# Designing a minibinder against a strand edge of Tctex-type 1

The exposed edge of a β-sheet poses a particular chemical problem. Its backbone amides and carbonyls can hydrogen-bond to an incoming strand, but water satisfies them too, so a binder must also fit its side chains to the surrounding mixture of greasy and polar groups. The target here, dynein light chain Tctex-type 1 from lice (Phthiraptera), presented such an edge, flanked by helices, to a minibinder of 84 residues. All structures and binding outcomes below were computed predictions of the interface, with no experimental support.

Target sequence: MSKTGLDGEETIQSTTEQFQFVPDDVNVMVKESIEEVLREETWHPEKQEQWNNRIMESVLEKLNMIKKPFKYVVQCTTVQRSGCVVHVANACHWDANADGSVTVRWENSFLYVIVSVFGLFV

Starting binder sequence: MKITIDFKNLDGDDDDDDLDELKELVKEIVRELAPEILELAPDGLFFNSVAISDDDYIKILTFHFKLDDDGDIKVVVVVRVKKQ

Co-folded model of the target and the binder:
Amino acid sequence: MSKTGLDGEETIQSTTEQFQFVPDDVNVMVKESIEEVLREETWHPEKQEQWNNRIMESVLEKLNMIKKPFKYVVQCTTVQRSGCVVHVANACHWDANADGSVTVRWENSFLYVIVSVFGLFV
Amino acid sequence: MKITIDFKNLDGDDDDDDLDELKELVKEIVRELAPEILELAPDGLFFNSVAISDDDYIKILTFHFKLDDDGDIKVVVVVRVKKQ
């Protein structure tokens, strides 16, 4: 009796498993998107919402160019660098149903950025 | 501690059932995130944003967390819908 559940039985889900969420590729896309927006920026609280929107839109544009059997949820947080250690919990609403997730942490001398991407099979 | 959530719609057409489901989702997100976000940004103003892609639309939610002088949490959620 197989204990792994990987005994070659195909699941009923779909053959679209080949279009799996690929964390390493998403990590690169996210870092590129953050740098496009914030490469040499300093902390400007009045621009924070604009930065978040631009980062998320850039990430989604890159993700939508791949395969579209996934719904993506992107969460973006920008925080002023104040000497505190930044901990952001990713155990939020979507992790129980996600087929994959990536959290990217980025910083420069003035701010931290945390971006989480969740892939949900449609 | 009291949490107050205000919604702002960008397009004005979202009074349907999808908006009600979105509001319930937002309440769960705010309940999970607000304590940790306020710990990270004690100055009382903090932005967290979520974008949800669909086949035809992207929904962008921006959460503006503010700690009032009374110690209550006010969250304004700005919702934008873009066709892709």

In the starting model, the binder's second strand ran alongside the target's sheet, with binder Ser49, Ala51 and Ser53 making backbone hydrogen bonds to target Cys76, Val74 and Tyr72, respectively. The binder's third and fourth strands faced the target helix bearing Glu49, Glu57 and Leu60, while its first helix lay against the target segment from Val86 to Trp94. Each trial was built on the running best and compared with it, and substitutions were carried forward only when they improved on it.

## The paired strand and its surroundings

Following Asp54Asn/Ile58Val in trial 1, predicted binding to the target was reduced. Binder Asp54, in a loop, had rested against target Lys71, and binder Ile58, on the third strand, against target Leu60. The variant could not be placed on the target with confidence, so its contacts were unknown. Removing a negative charge beside a lysine or shortening a hydrophobic side chain beside a leucine might each have been costly, but the trial did not separate them.

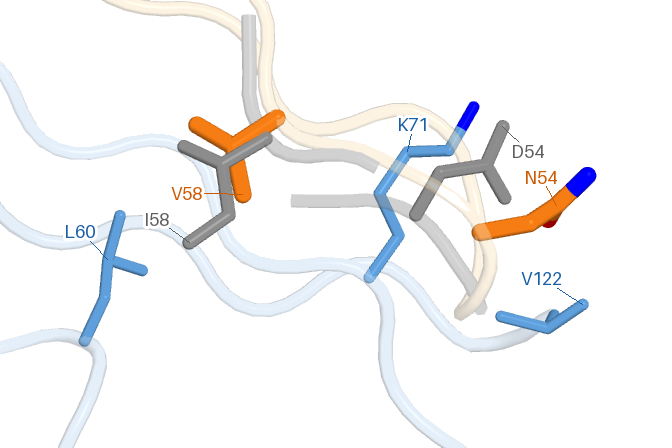
Asp54Asn/Ile58Val laid onto the earlier design's pose, with old side chains gray, new ones orange, and target Leu60, Lys71 and Val122 blue. Only one of the repeated predictions is pictured each time, with dashes for its possible hydrogen bonds; some don't hold up in repeat predictions, and the text doesn't count them.

In trial 2, Ser49Tyr appeared to be neutral for predicted binding. On the binder's second strand, serine had hydrogen-bonded to target Asn52 and nestled against Asn52 and Met56. Tyrosine gave up that hydrogen bond, kept the packing and the backbone pairing with target Cys76, and reached target Glu49. Elsewhere, binder Asn48 gained a hydrogen bond to target Gln75, while binder Phe46 left target Thr77 and Val79. Such gains and losses may have cancelled, and the starting design remained the running best.

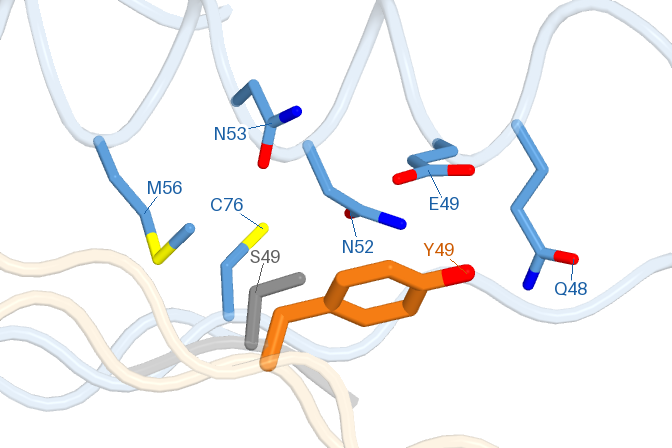
Ser49Tyr among target Gln48, Glu49, Asn52, Asn53, Met56 and Cys76.

Binding was modelled in trial 3 for Lys82Glu, which neither helped nor hurt. The lysine, on the binder's fourth strand, had formed a salt bridge with target Glu57, whereas glutamate found no lasting partner. Reversing such a charge would ordinarily be unfavorable, but exposed salt bridges often contribute little, and new contacts, including binder Ala51 with target Leu60, may have compensated. The substitution was not kept.

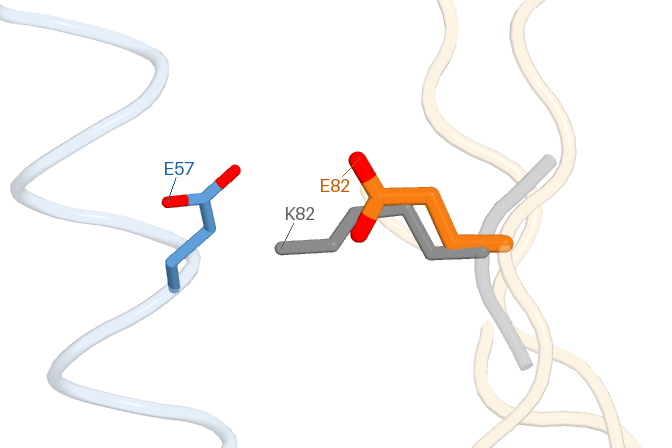
Lys82Glu with target Glu57.

Following Phe47Val in trial 4, predicted binding was greatly enhanced. Both side chains, on the binder's second strand, touched target Gln48. Binder Ser53 gained packing against target Tyr72, and binder Leu40 lost contact with target Val86. These modest shifts did not explain so large a gain. Valine favors strand conformations, and it may also have fitted beside the polar glutamine more easily than a bulky ring. This variant became the running best.

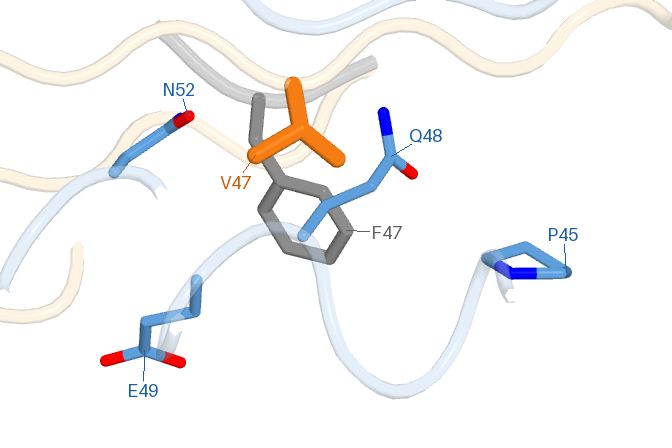
Phe47Val beside target Pro45, Gln48, Glu49 and Asn52.

According to the predictions for trial 5, Val50Ile appeared to be neutral. This second-strand position of the binder leaned on target Gln75 before and after. Both residues are β-branched and hydrophobic, and the extra carbon found no new partner, which probably accounted for the similar result. Valine stayed.

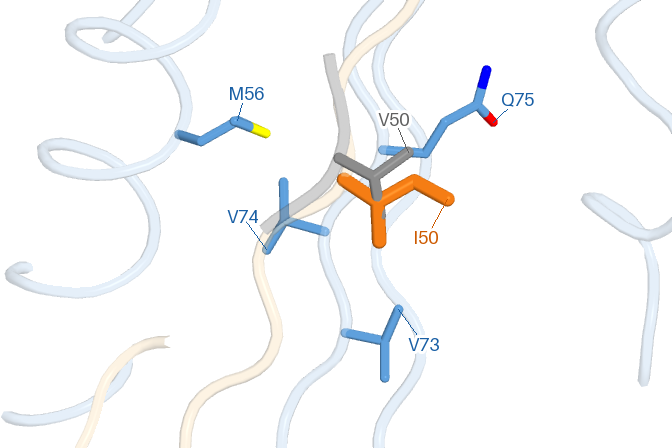
Val50Ile with target Met56, Val73, Val74 and Gln75.

Trial 6 evaluated Ile60Tyr, which severely hurt predicted binding. Isoleucine, on the binder's third strand, had lain against target Glu57, but no reliable arrangement of the complex emerged with tyrosine. Tyrosine carries a hydroxyl at the end of a rigid ring, and burying that group without a partner is costly. That was one possible cause, though there were no dependable contacts to check it against. The variant was discarded.

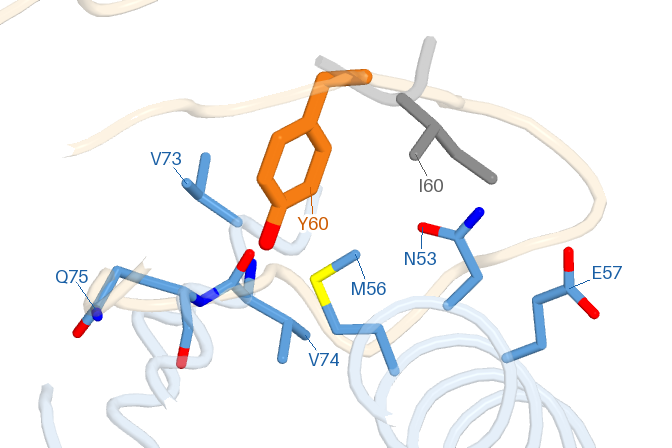
Ile60Tyr laid onto the earlier design's pose, near target Asn53, Met56, Glu57 and Val73 to Gln75.

## The binder's first helix and the following loop

Following Ile29Val in trial 7, computed binding was enhanced. Although this residue of the binder's first helix had touched target Trp94 in the starting design, it had no persistent target contact in the running best, and neither did valine. The contacts therefore offered no explanation, though a smaller side chain might have altered how the helix settled within the binder. The running best now carried Ile29Val/Phe47Val.

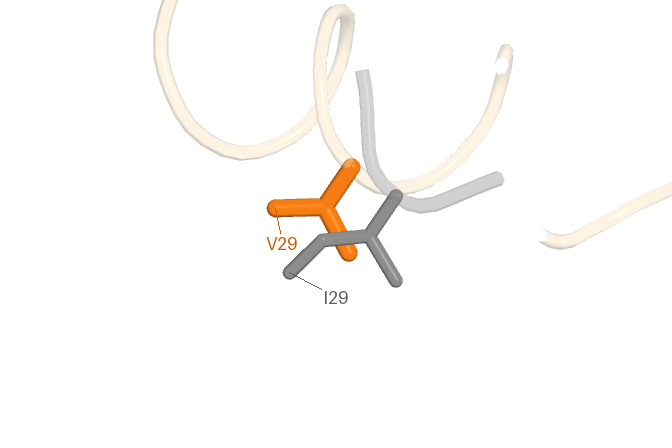
Ile29Val, with no target residue near enough to be drawn.

In trial 8, Gly44Met appeared to compromise predicted binding severely. Neither residue in this binder loop held a steady contact with the target, yet the interface rearranged. Binder Leu45 and Val47 gained backbone hydrogen bonds to target Gln80 and Thr78, while binder Phe46 lost target Val88 and binder Ser53 lost target Leu60. Glycine can adopt backbone angles that strain other residues, so methionine may have reshaped the loop. The added hydrogen bonds did not rescue the variant, and glycine was retained.

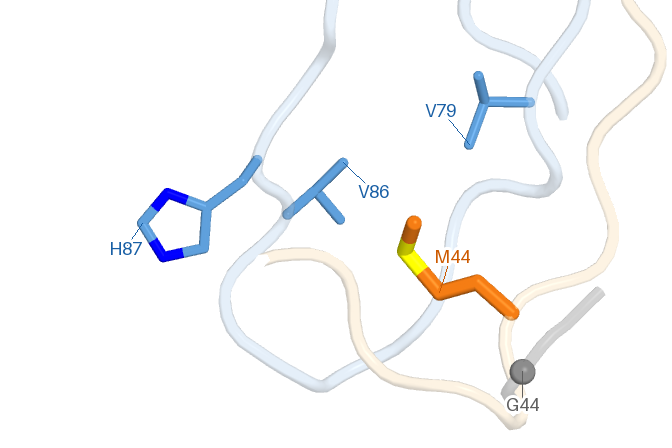
Gly44Met, with the old binder laid onto the new pose, near target Val79, Val86 and His87.

Binding was computed in trial 9 for Leu38Ala, which hurt it. This position in the binder's first helix made no regular contact with the target in either form. Even so, binder Phe46 parted from target Val88, and binder Ile60 from target Glu57. Leucine may have supported the binder's own packing, so that trimming it disturbed residues that did face the target. The running best was unchanged.

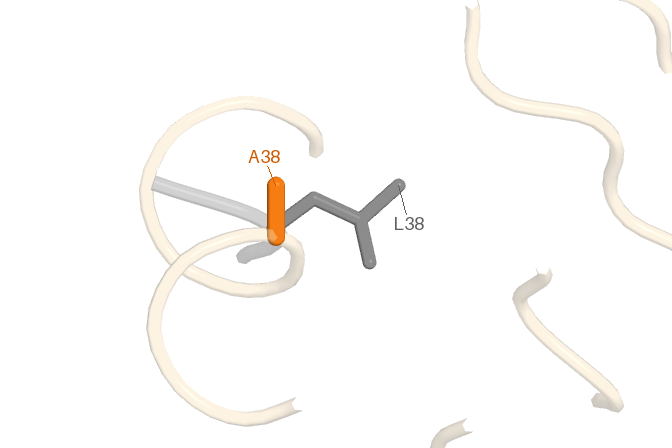
Leu38Ala, with no target residue within drawing distance.

## Side chains across the binder's sheet

Following Ala51Met in trial 10, predicted binding was reduced. Alanine, on the binder's second strand, had sat against target Met56 while its backbone paired with target Val74. Methionine kept these contacts and extended to target Glu57 and Leu60, but binder Ile60 and Lys82 lost their packing against that same glutamate. The longer side chain probably competed for space that its neighbors already used, and it was not carried forward.

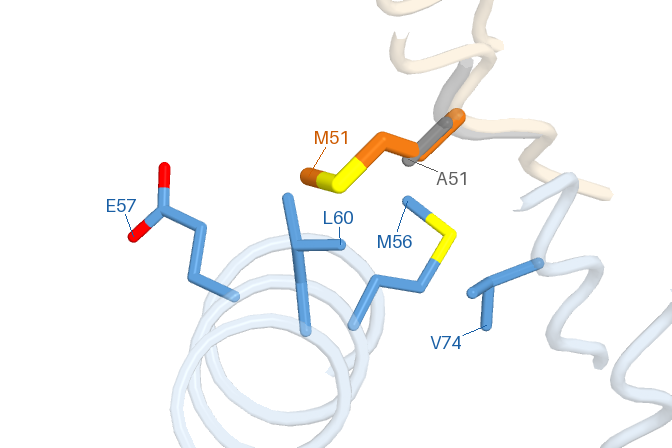
Ala51Met among target Met56, Glu57, Leu60 and Val74.

In the modelling of trial 11, Phe46Met appeared to compromise binding. The ring, at the start of the binder's second strand, had been seated against target Val88 and Cys92, whereas methionine only grazed target Thr77. Binder Asn48 also lost its packing against target Gln75, although binder His64 gained contact with target Glu49. A broad, rigid ring seemed to suit this nonpolar patch better than a flexible chain, even a hydrophobic one. Phenylalanine stayed.

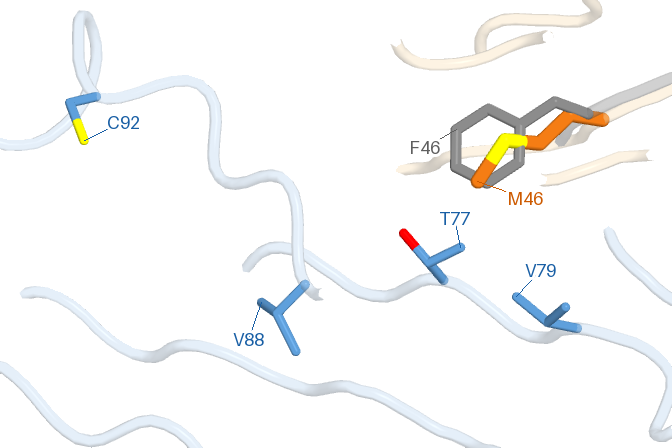
Phe46Met with target Thr77, Val79, Val88 and Cys92.

Trial 12 assessed Ser49Thr, which greatly hurt predicted binding. Threonine preserved serine's hydrogen bond to target Asn52, its packing against Asn52 and Met56, and its backbone pairing with Cys76. The losses lay elsewhere, as binder Phe46, Ser53 and Ile60 came away from target Val88, Leu60 and Glu57, respectively, while binder Leu22 gained target Trp94. Because tyrosine had been tolerated here in the starting design, size alone was an unlikely cause. A branch right beside the backbone may instead have nudged the sheet out of position. Serine was retained.

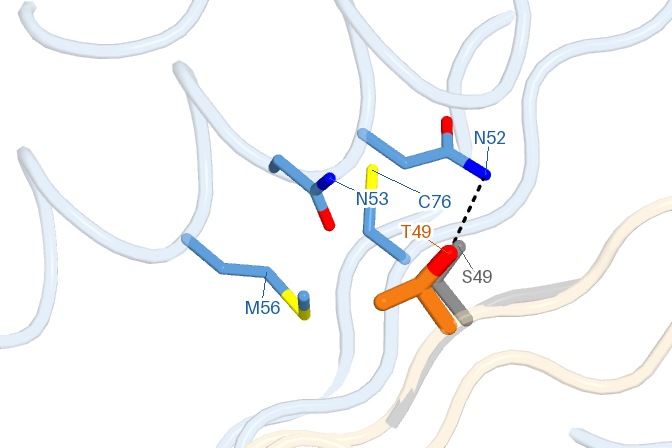
Ser49Thr beside target Asn52, Asn53, Met56 and Cys76.

Following Lys82His in trial 13, modelled binding was reduced. The binder's lysine had lain along target Glu57 and formed a salt bridge with it, while histidine, shorter and mostly uncharged, made only a glancing contact. Lost charge pairing could not be the whole explanation, since glutamate here had been neutral in trial 3. The lysine may have mattered more in this later design, and it was kept.

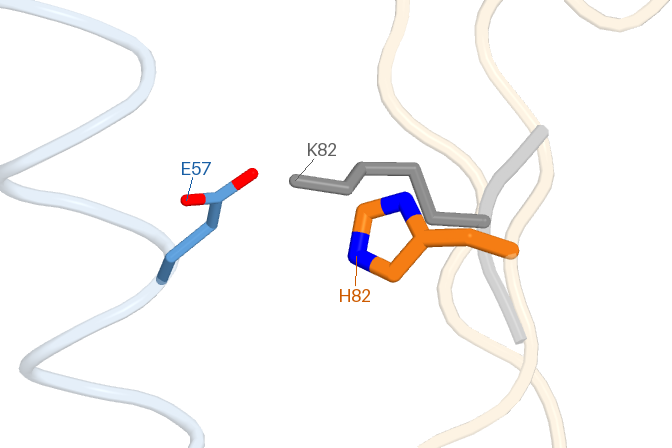
Lys82His with target Glu57.

In trial 14, Asn48Trp appeared to leave predicted binding about the same. Asparagine, on the binder's second strand, had hydrogen-bonded to target Gln75 and Thr77 and also rested against Gln75. Tryptophan retained only a hydrogen bond to that glutamine, and binder Val50 lost contact with it. The position seemed to have room for a large ring, and the bond to target Thr77 seemed dispensable, but the running best did not change.

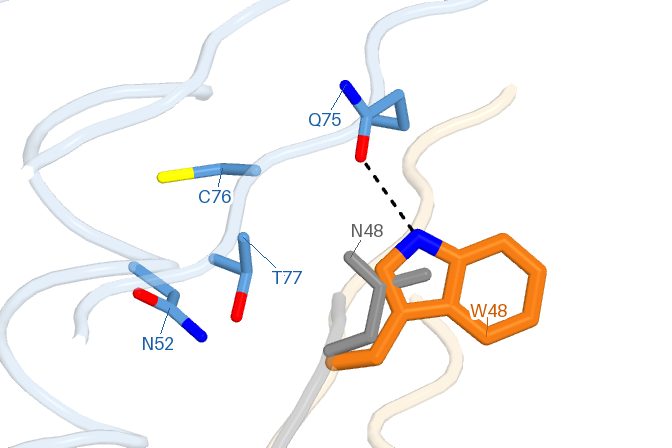
Asn48Trp near target Asn52, Gln75, Cys76 and Thr77.

Binding was predicted in trial 15 for Leu33Phe/Phe46Glu, which hurt it badly. Leu33, in the binder's first helix, had touched target Trp94, and binder Phe46 had covered target Val88 and Cys92. The variant's position on the target was too uncertain to interpret. A carboxylate would be poorly suited to that nonpolar patch, consistent with the cost of removing the ring in trial 11, but the bulkier helix residue might also have contributed. Neither substitution was kept.

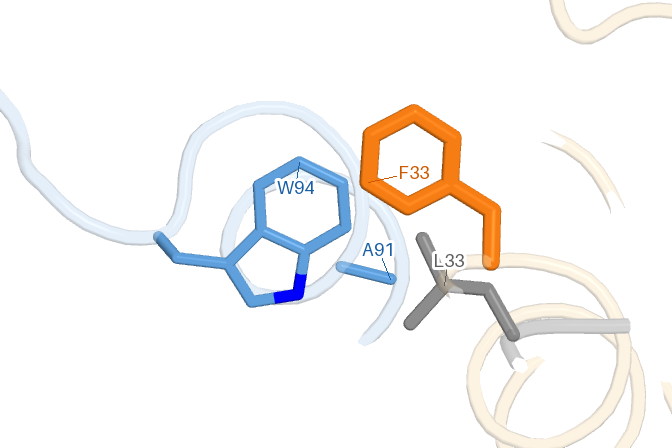
Leu33Phe, with the variant laid onto the earlier design's pose, near target Ala91 and Trp94.

Following Asn48Arg in trial 16, predicted binding was reduced. Arginine kept the hydrogen bond and packing with target Gln75, gave up target Thr77, reached target Trp94 and formed a salt bridge with target Asp95. Binder Leu40 and His64 also gained contacts, but binder Phe46 lost target Val88. Since tryptophan had dropped the threonine bond without penalty, likelier causes were this disturbed packing or the cost of immobilizing and desolvating a long charged side chain. Asparagine stayed.

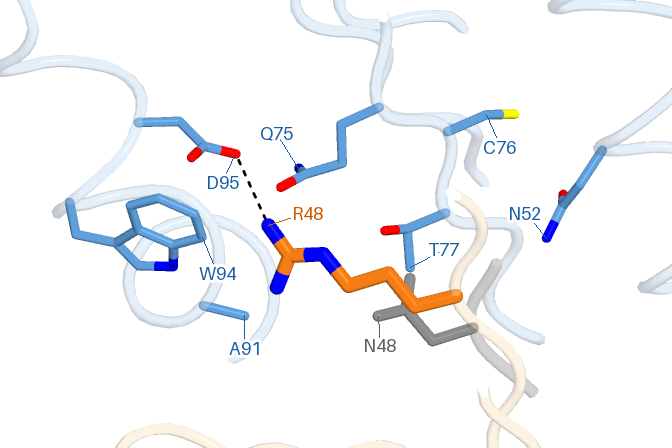
Asn48Arg with target residues including Gln75, Thr77, Trp94 and Asp95.

## The third strand, fourth strand and loop

According to the predictions for trial 17, Ile60Phe/Lys83Arg appeared to boost binding. Where binder Ile60 had met only target Glu57, phenylalanine spread across Asn53, Met56 and Glu57 of the target helix. Position 83, on the binder's fourth strand, had no stable target contact as either lysine or arginine. Aromatic rings pack well against methionine, making phenylalanine a plausible contributor, but no variant isolated either substitution. The contrast with Ile60Tyr suggested that the hydroxyl had been more troublesome than the ring, although those variants also differed elsewhere. Both substitutions entered the running best.

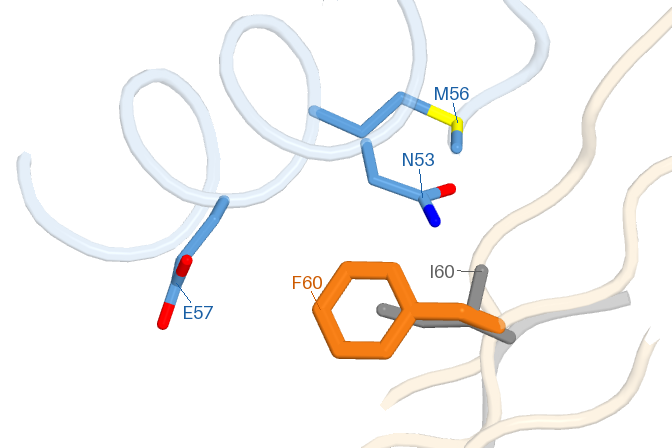
Ile60Phe beside target Asn53, Met56 and Glu57.

Trial 18 evaluated Val50Ile/Thr62Asn, which hurt predicted binding. Binder position 50 again stayed against target Gln75. On the binder's third strand, Asn62 kept threonine's contact with target Glu49 and added a hydrogen bond to target Asn53, and the backbone of binder Val47 gained bonds to target Gln48 and Asn52. However, binder Phe46 left target Val88 and Cys92, and binder Val78 left target Glu49. The new polar contacts may have been a poor exchange for that packing. The earlier neutrality of Val50Ile cast suspicion on Thr62Asn, but that test had used a different running best. The pair was dropped.

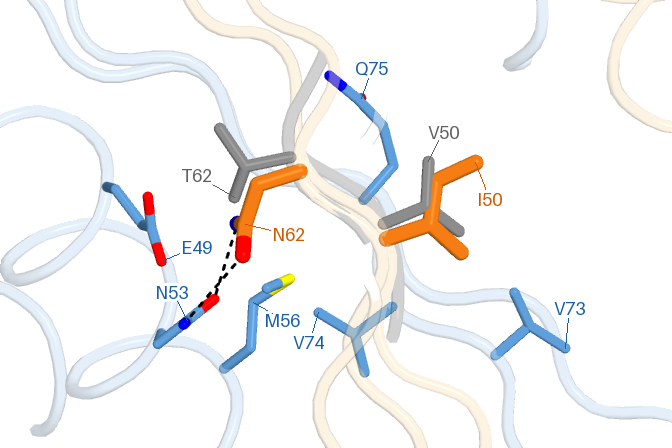
Val50Ile/Thr62Asn with target Glu49, Asn53, Met56 and Val73 to Gln75.

Following Gly44Met in trial 19, now made on the updated running best, predicted binding was greatly reduced. As before, neither loop residue engaged the target consistently. Binder Phe46 lost target Val88 and Cys92, and binder His64 lost its hydrogen bond to target Glu49. The repeated result strengthened the inference that glycine let the loop position the nearby ring, and the substitution was rejected.

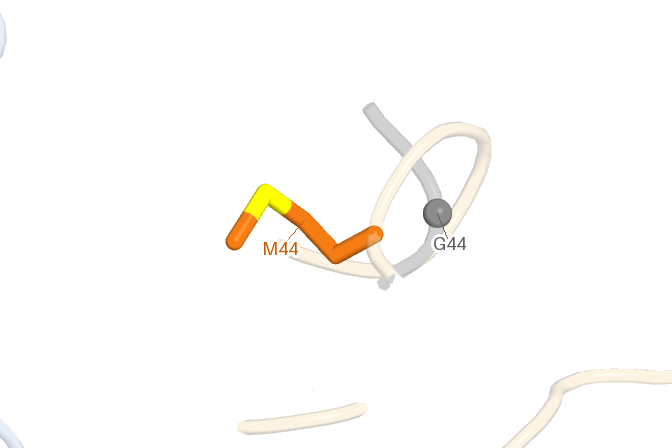
Gly44Met, with no target residue close enough to appear.

## The interface as a whole

The best design overall was that of trial 17, which carried Ile29Val/Phe47Val/Ile60Phe/Lys83Arg. It was predicted to bind far better than the starting design, and its interface was modelled with confidence.

Final binder sequence: MKITIDFKNLDGDDDDDDLDELKELVKEVVRELAPEILELAPDGLFVNSVAISDDDYIKFLTFHFKLDDDGDIKVVVVVRVKRQ

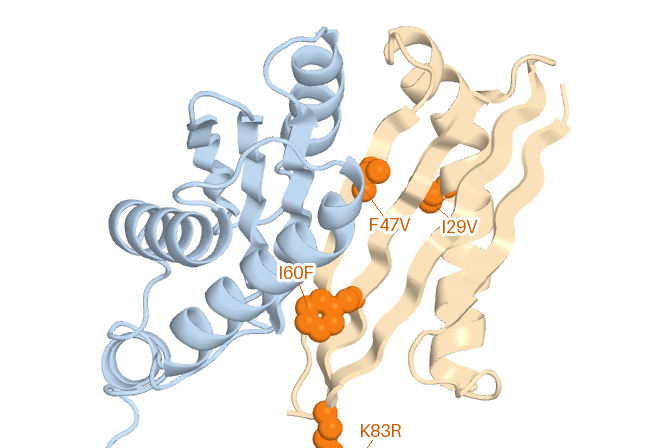
The whole final complex, with the target pale blue, the binder pale orange and the side chains that differ from the start as orange spheres.

The predictions favored a binder that paired its backbone at positions 49, 51 and 53 with target Cys76, Val74 and Tyr72. Small side chains suited this strand where it faced target Met56, with serine at 49 and alanine at 51, although tyrosine was tolerated at 49. Valine was strongly preferred to phenylalanine at binder position 47, beside target Gln48. Near target Gln75 there was more freedom, as the binder accepted asparagine or tryptophan at 48 and valine or isoleucine at 50.

Around that strand, the favored design placed binder Phe46 against target Thr77, Val88, Ala89 and Cys92, and binder Phe60, introduced together with Arg83, across target Asn53, Met56 and Glu57. It also kept the binder's hydrophobic Ile58 at target Leu60, its Thr62 and His64 at target Glu49, and its positively charged Lys82 at target Glu57. Away from direct contact, the predictions preferred Val29, Leu38 and Gly44 in the binder.

The binder changes to avoid, on these predictions, were threonine at 49, methionine at 44 or 51, tyrosine at 60, arginine at 48, histidine at 82 and removal of the ring at 46. Added hydrogen bonds or a new salt bridge often came with poorer predicted binding when existing packing was lost, particularly that of binder Phe46 against target Val88.